The target was the plasmid stabilization system protein ParE from Brevundimonas.

Target sequence: MKVRLSAQARTDLLGHIAWLDDRSPSAADRAEAAIYLAIDLLTLFPLSGSSCADSTRQFPVRFGRDGYVLRYQVMPDHLLVRRIFHSRQERD

Starting nanobody (the binder; both chains are numbered sequentially): QVQLVESGGGLVQAGGSLRLSCAASGFTLSTAIVYWYRQAPGKEREWVAAIFNAPGFIRYADSVKGRFTISRDNAKNTVYLQMNSLKPEDTAVYYCNVKRAGRGGTIDDYWGQGTQVTVSA

Predicted starting complex, target first:
């Protein structure tokens, strides 16, 4: 299954990585990899996230104390990652 | 240096039990995805079970659900596959497959050498 990140999800990711990189470049690398590892898992088990509105799902990414939440949609031929929230971030 | 060592295979009678181990060195399994696969002679490799450090993420193939249990011991850096109520159709080489976070935001993909499980009628 192919994976696509929306423009907003790409911006979300870059923001999270930049925040960590200012504190610890190695933590930034590990966070990015943890996010992509969770996305890779979802290509095999796309229905593993909890259902949300608008045919979207959410899947937690454990990293450190807080982690991230992937909001994604299963399309006919790909997985669309729509947002990547920090776990305490308000989500629409 | 990353190594995966599978163990615990063998010959067992139908209805018996075996516990497979996949021990890792050179990295920590607690943040990796670990899969068990199996391949019987003349058949394609099939997925059996998965474990990942998302809260409560454990999955099984329908053919083994209720009979097999995957678990992880982080202190020993090892993943187990407890196989109960074994059937002759469970006869296969069992492989662990590990996907982990690599350097520079990459995903590393490792396979063990496999361990033979033979279930006699």
């Amino acid at each position: 299954m192919k994976v696509r990140l929306s423009a907003q999800a790409r911006t979300d990711l870059l923001g999270h990585i930049a925040w960590l990189d200012d504190r610890s470049p190695s933590a930034a690398d590990r966070a990015e990899a943890a996010i992509y590892l969770a996305i890779d898992l979802l290509t095999l088990f796309p229905l593993s996230g909890s259902s949300c509105a608008d045919s979207t799902r959410q899947f937690p990414v454990r990293f450190g104390r807080d982690g991230y939440v992937l909001r994604y949609q299963v399309m006919p031929d790909h997985l669309l990652v729509r947002r990547i929230f920090h776990s305490r971030q308000e989500r629409d | 240096q990353v190594q995966l060592v599978e163990s615990g295979g063998g010959l067992v009678q139908a209805g018996g039990s075996l516990r497979l181990s996949c021990a890792a060195s050179g990295f920590t399994l607690s943040t990796a995805i670990v899969y068990w696969y199996r391949q019987a002679p003349g058949k394609e490799r099939e997925w059996v079970a998965a474990i990942f450090n998302a809260p409560g993420f454990i999955r099984y193939a329908d053919s083994v659900k209720g009979r097999f249990t995957i678990s992880r011991d982080n202190a020993k850096n090892t993943v187990y596959l407890q196989m109960n109520s074994l059937k002759p159709e469970d006869t296969a080489v069992y492989y662990c497959n590990v996907k982990r976070a690599g350097r520079g935001g990459t995903i590393d993909d490792y396979w063990g050498q496999g361990t033979q499980v033979t279930v006699s009628a």

All structures and outcomes here were computed, and none was checked by experiment.

## Mutant 1: Tyr35→Phe

Tyr35→Phe, in the binder's CDR1, came out far behind the starting design in the prediction. The tyrosine had rested against Leu44 and Phe45 of the target, whereas the mutant could not be placed on the target with confidence. Phenylalanine lacks only the hydroxyl, which suggested a role for that group, but no hydrogen bond was seen to account for the loss. The starting design remained the template.

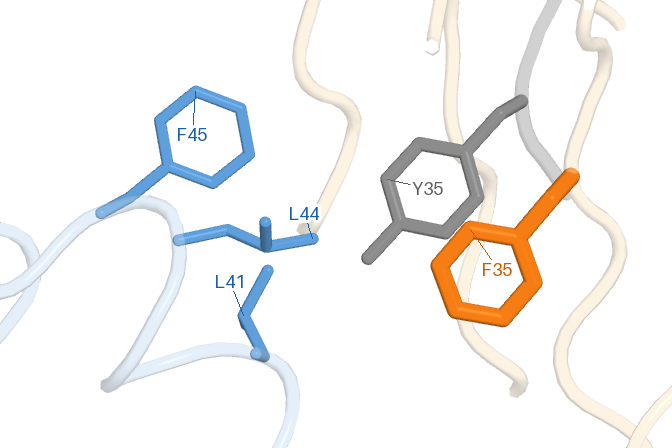
Tyr35→Phe beside target Leu41, Leu44 and Phe45, with the old side chain in gray, the new one in orange and target residues in blue. Dashes in these pictures mark polar contacts in a single prediction; the text goes by what most predictions agree on, which may be fewer bonds.

## Mutant 2: Tyr35→His

Tyr35→His was predicted to weaken binding. Histidine kept the contact with target Phe45 but no longer reached Leu44. Elsewhere, binder Lys99 lost its salt bridge to target Asp40, and binder Ile107 left target Tyr36. The smaller, more polar ring probably covered this hydrophobic patch less well than tyrosine.

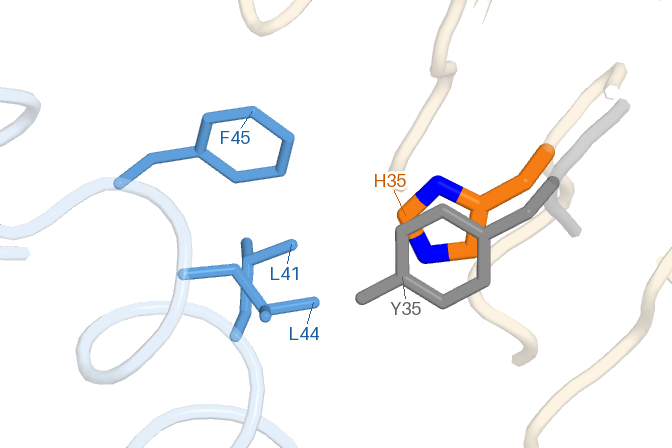
Tyr35→His with target Leu41, Leu44 and Phe45.

## Mutant 3: Asn53→Asp

With Asn53→Asp in CDR2, the modelled interface improved. Asparagine had only grazed Arg62, on a strand of the target, while aspartate lay against it and formed a salt bridge. The substitution added a negative charge with almost no change in shape, so attraction to the arginine was the likely source of the gain. This mutant became the template.

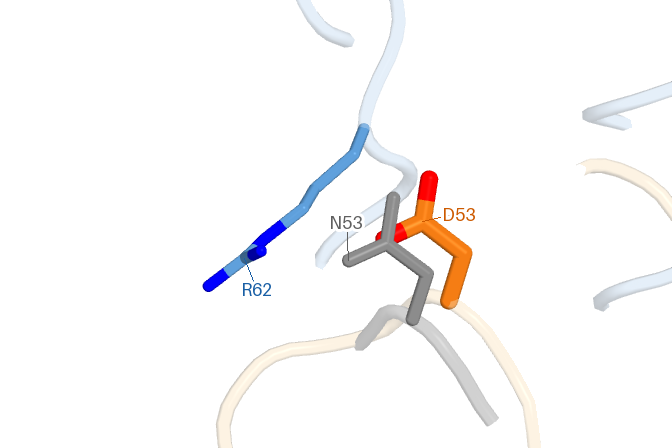
Asn53→Asp next to target Arg62.

## Mutant 4: Ile33→Val

Ile33→Val in CDR1 gave a predicted loss. Isoleucine had spanned Leu37 and Leu41, a turn apart on a target helix, but valine touched only Leu37. Binder Tyr35 picked up a contact with Leu41, apparently without making up the difference. The extra carbon of isoleucine seemed to help fill the space between the leucines.

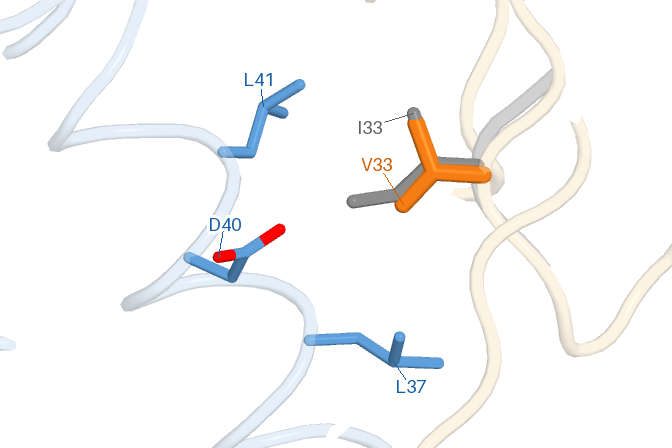
Ile33→Val facing target Leu37, Asp40 and Leu41.

## Mutant 5: Phe52→Gln

Phe52→Gln in CDR2 was predicted to diminish binding sharply. The phenylalanine ring had sat among target Leu37, Ala38, Leu41 and Phe59, and glutamine kept just a marginal contact with Leu41. Binder Asp53 lost its packing and salt bridge with target Arg62, and binder Ala54 left target Phe59. New contacts from binder Tyr35 to target Leu41 and binder Pro55 to target Phe59 did not compensate. A flexible amide was presumably a poor substitute for a broad ring in this nonpolar site.

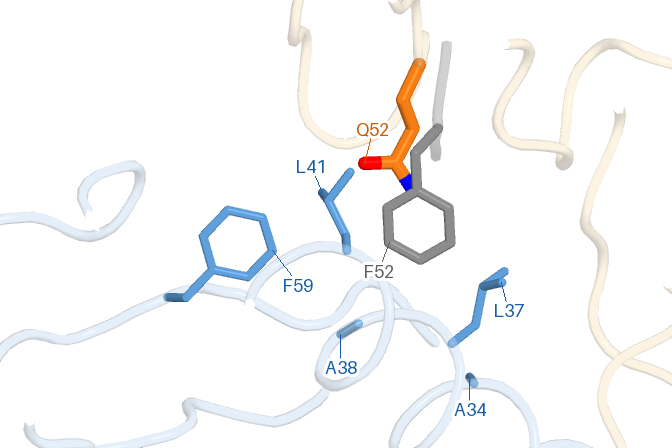
Phe52→Gln among target Ala34, Leu37, Ala38, Leu41 and Phe59.

## Mutant 6: Arg100→Tyr

Arg100→Tyr in CDR3 came out behind the template in the prediction. Both side chains merely brushed target Leu37, so the ring added no real packing. In CDR2, Ala54 traded its contact with target Phe59 for one with target Arg62, and binder Arg59 came away from target Phe45. The contacts at position 100 itself did not explain the result.

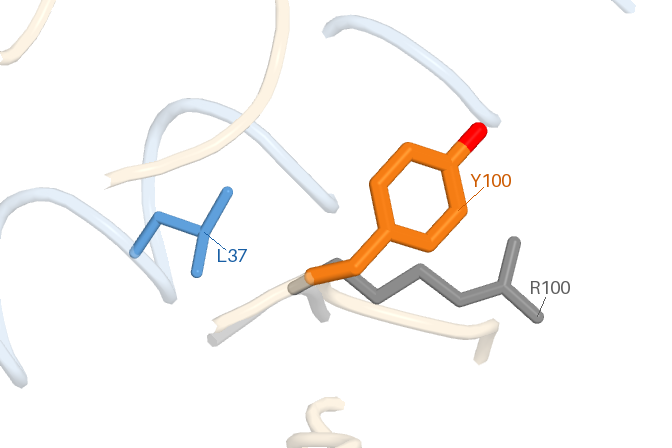
Arg100→Tyr near target Leu37.

## Mutant 7: Arg103→Leu

The modelled interface deteriorated with Arg103→Leu in CDR3. Arginine had formed a salt bridge with Asp29 on a target helix, and leucine made no stable contact with the target at all. This acidic part of the surface appeared to favor a long, positively charged side chain over a shorter hydrophobic one.

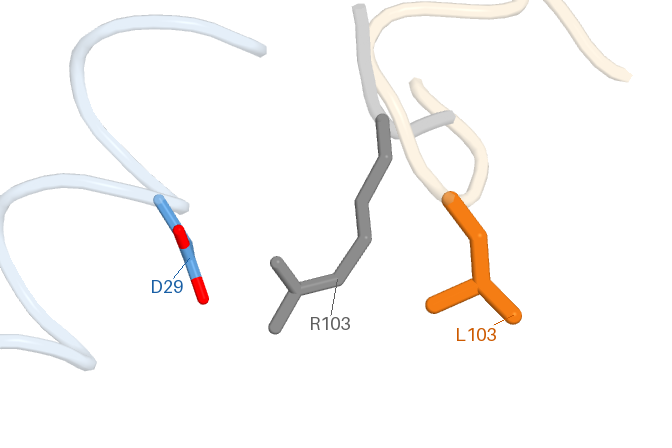
Arg103→Leu opposite target Asp29.

## Mutant 8: Arg59→Ser

Arg59→Ser, at the end of the binder's CDR2, produced a large predicted loss. Arginine had leaned on Phe45 in a target loop, which serine scarcely reached, and binder Asp53 also stopped packing against target Arg62. An arginine can cover an aromatic ring with its aliphatic stem or flat guanidinium group, and serine was probably too short to do the same.

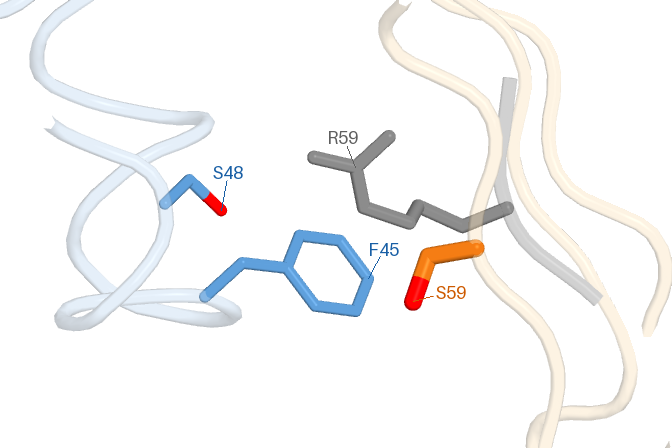
Arg59→Ser with target Phe45 and Ser48.

## Mutant 9: Phe52→Leu

Phe52→Leu was predicted to weaken binding greatly. Like glutamine, leucine gave up target Leu37, Ala38 and Phe59 and only skimmed Leu41. Binder Asp53 again lost its packing and salt bridge with target Arg62, and binder Ala54 separated from target Phe59. Hydrophobicity alone therefore seemed insufficient. The size and flat shape of the ring probably both filled the site and positioned the adjoining loop.

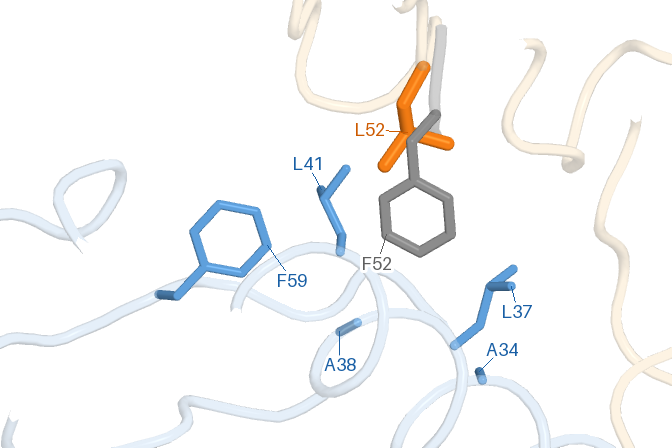
Phe52→Leu among target Ala34, Leu37, Ala38, Leu41 and Phe59.

## Mutant 10: Tyr35→Phe

Tyr35→Phe, this time on the template carrying Asp53, gave a predicted loss, though a smaller one than on the starting design. Phenylalanine met target Leu44 and Phe45 just as tyrosine had, so the contacts did not explain the difference. Tyrosine was preferred in both backgrounds, which pointed to some contribution from its hydroxyl.

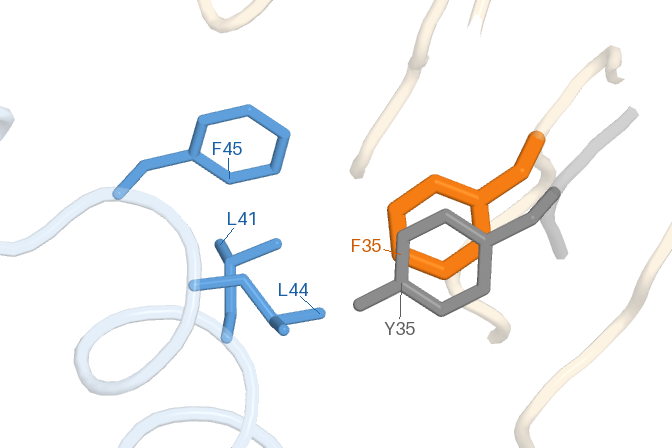
Tyr35→Phe on the Asp53 template, with target Leu41, Leu44 and Phe45.

## Mutant 11: Gly105→Glu

Gly105→Glu in CDR3 was predicted to diminish binding. Glycine had made only glancing contact with target Tyr36, and glutamate settled against that residue, yet the added contact brought no benefit. The loop may have needed the flexibility of glycine, or the new negative charge may have been unwelcome near a helix bearing Asp29, Glu32 and Asp40.

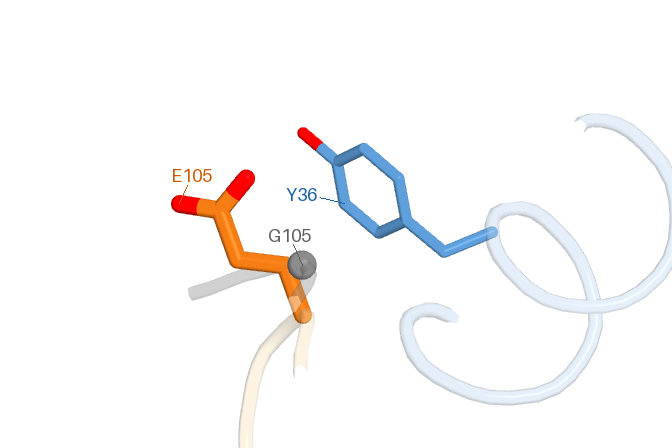
Gly105→Glu beside target Tyr36.

## Mutant 12: Ala101→Leu

With Ala101→Leu in CDR3, the modelled interface deteriorated severely. The alanine methyl group had fitted against Ala33 and Leu37 of the target, and the mutant yielded no reliable bound arrangement. The binder probably approached the helix too closely here to accommodate a bulky side chain, even a hydrophobic one.

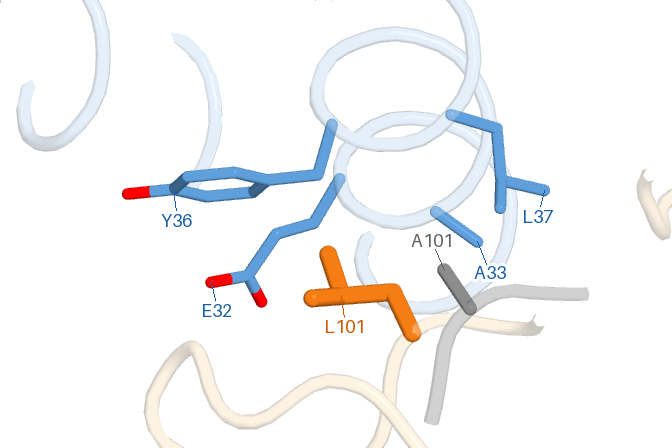
Ala101→Leu against target Glu32, Ala33, Tyr36 and Leu37.

## Mutant 13: Asp53→Glu

Asp53→Glu in CDR2 came out behind in the prediction. Aspartate had both packed against target Arg62 and formed a salt bridge with it, whereas glutamate hardly touched it. Since the charge was unchanged, the extra methylene probably put the carboxylate in the wrong place for this template's loop conformation.

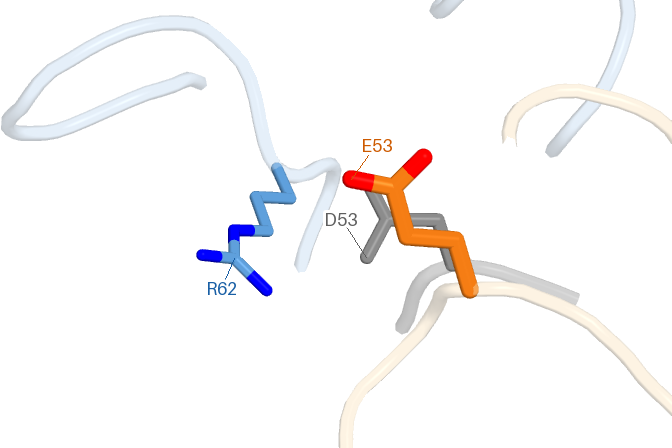
Asp53→Glu next to target Arg62.

## Mutant 14: Phe57→Leu

Phe57→Leu in CDR2 led to a large predicted loss. Phenylalanine had contacted target Leu41, Phe45, Ser48 and Phe59, bridging a helix, a loop and a strand. With leucine, no dependable model of the complex was obtained. The smaller, branched side chain was likely unable to span this site or to pair with its aromatic residues as a ring could.

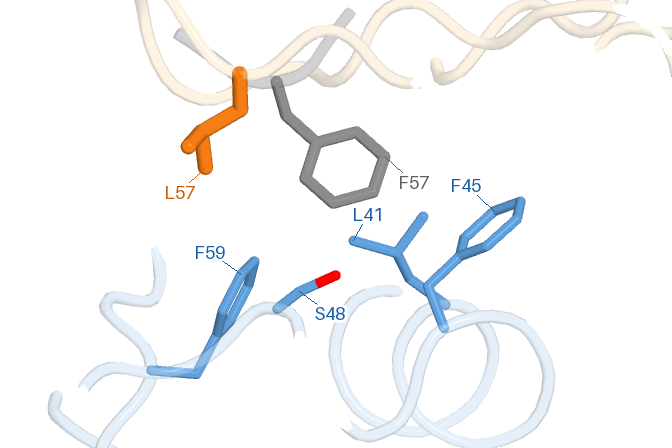
Phe57→Leu among target Leu41, Phe45, Ser48 and Phe59.

## Mutant 15: Phe57→His

Phe57→His also fell far behind the template in the prediction. In place of the ring's contacts with target Leu41, Phe45, Ser48 and Phe59, the mutant gave only an uncertain placement on the target. Histidine is aromatic but smaller and more polar. Together with the leucine result, this suggested that the site required a ring that was both large and nonpolar.

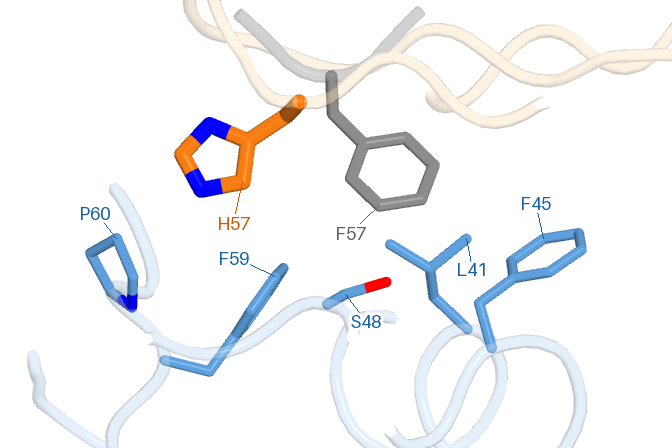
Phe57→His among target Leu41, Phe45, Ser48, Phe59 and Pro60.

## Mutant 16: Pro55→Ala

Pro55→Ala in CDR2 was predicted to boost binding. Proline had rested on target Pro60, while alanine lay against target Phe59, and the neighbouring binder Ala54 formed a backbone-to-backbone hydrogen bond with target Arg62. Binder Tyr35 gained contact with target Leu41, and binder Arg103 with target Asp29.

In exchange, binder Ala50 left target Phe45, and Asp53 lost its packing and salt bridge with Arg62, holding that residue through a backbone hydrogen bond instead. Removing the proline's constraint may have let the loop settle along the target strand. This mutant, now carrying Asn53→Asp/Pro55→Ala, became the template.

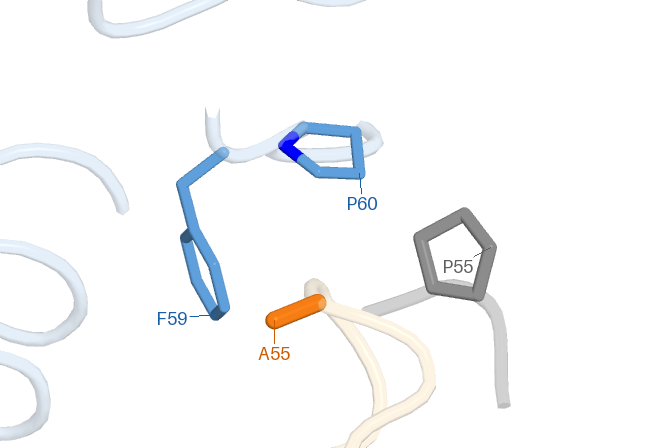
Pro55→Ala with target Phe59 and Pro60, the old binder superimposed on the new pose.

## Mutant 17: Phe52→Ala

Phe52→Ala was predicted to weaken binding markedly. In this template the ring had engaged target Leu37, Ala38 and Leu41, and alanine retained only a faint contact with Leu41. Binder Ala54 lost its backbone hydrogen bond to target Arg62, and binder Arg103 no longer lay against target Asp29 and Glu32. Binder Ala50 regained target Phe45 and binder Ile107 met target Tyr36 and Leu37, without offsetting the loss. Every replacement of Phe52 had thus loosened the hold of CDR2 on Arg62, consistent with the ring anchoring that loop.

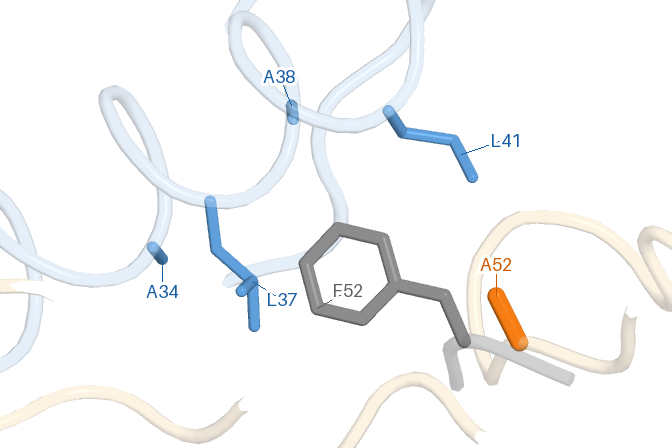
Phe52→Ala among target Ala34, Leu37, Ala38 and Leu41.

## Mutant 18: Asp53→Glu

On the template carrying Ala55, Asp53→Glu came out about level in the prediction. The backbone hydrogen bond from position 53 to target Arg62 disappeared, and glutamate had no persistent target contact. Binder Ile107 gained target Tyr36, while binder Arg103 stopped packing against target Glu32. This template had no salt bridge at position 53 to lose, which may explain why a previously costly substitution was now neutral. Asp53 was retained.

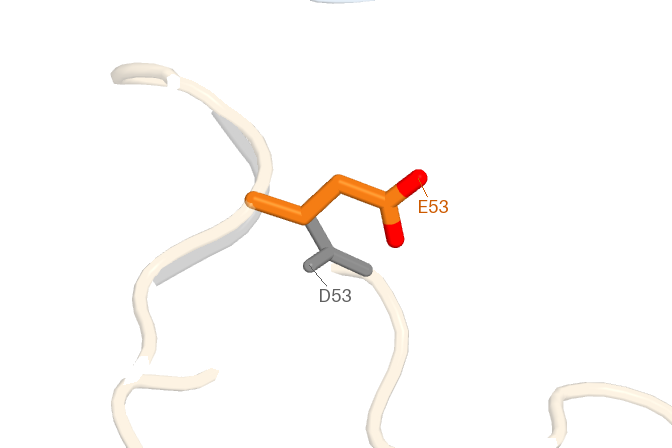
Asp53→Glu on the Ala55 template, with no target residue close enough to be drawn.

## Mutant 19: Ala55→Val

Ala55→Val in CDR2 resulted in a predicted loss. Valine kept the contact with target Phe59 and added one with target Val61, while binder Arg103 lost its packing against target Glu32. The local contacts did not explain the outcome. Valine and proline are both bulkier and more restrictive to the backbone than alanine, so either may have hindered the loop's fit to the strand.

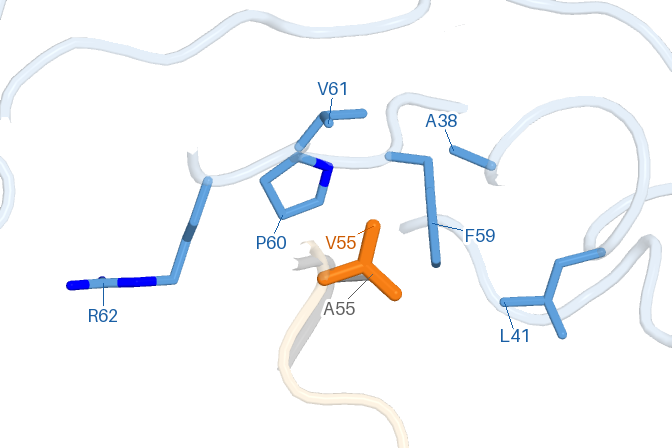
Ala55→Val with target Phe59, Pro60, Val61 and Arg62.

## Final design

The best design was mutant 16, Asn53→Asp/Pro55→Ala. It came out far ahead of the starting design in the prediction, and its interface was modelled with confidence.

Final sequence: QVQLVESGGGLVQAGGSLRLSCAASGFTLSTAIVYWYRQAPGKEREWVAAIFDAAGFIRYADSVKGRFTISRDNAKNTVYLQMNSLKPEDTAVYYCNVKRAGRGGTIDDYWGQGTQVTVSA

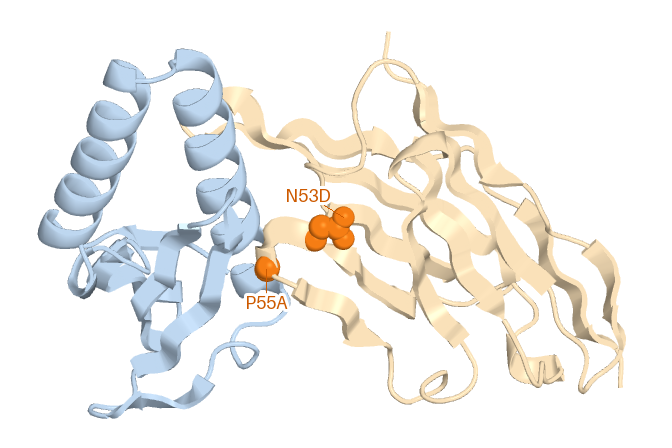
The final complex, with the target in pale blue, the binder in pale orange and the substituted side chains, Asp53 and Ala55, as orange spheres.

## What the predictions favored

The predictions favored a binder that covered the target's hydrophobic surface at Leu37, Ala38, Leu41, Leu44, Phe45 and Phe59. Large nonpolar rings at binder positions 52 and 57 were central, and every replacement of either phenylalanine caused a large predicted loss. Around them, the binder did best with isoleucine at 33, tyrosine at 35 and the long arginine at 59, which had covered target Phe45 in the template where it was tested. Framework Trp47 also contacted Phe45 but was never varied.

Along the target strand from Phe59 to Arg62, the predictions favored a small, unconstrained alanine at binder position 55 and backbone hydrogen bonds from positions 53 and 54 to Arg62. Aspartate at 53 gave a predicted gain while it could form a salt bridge, but glutamate served about equally well once Ala55 was present.

The acidic target residues were matched by long basic side chains in CDR3. In the final model, binder Arg103 formed salt bridges with target Asp21, Asp29 and Glu32, and binder Lys99, which was not varied, with target Asp40. The backbone of binder Gly104 added a hydrogen bond to target Glu32. Binder position 101 needed to stay small against target Ala33 and Leu37.

The predictions disfavored shrinking the hydrophobic side chains at 33, 35, 52 and 57, adding bulk at 55 or 101, replacing the arginines at 59, 100 or 103, and placing glutamate at 105. An extra contact, as with Glu105 or Val55, was not in itself enough for a predicted gain.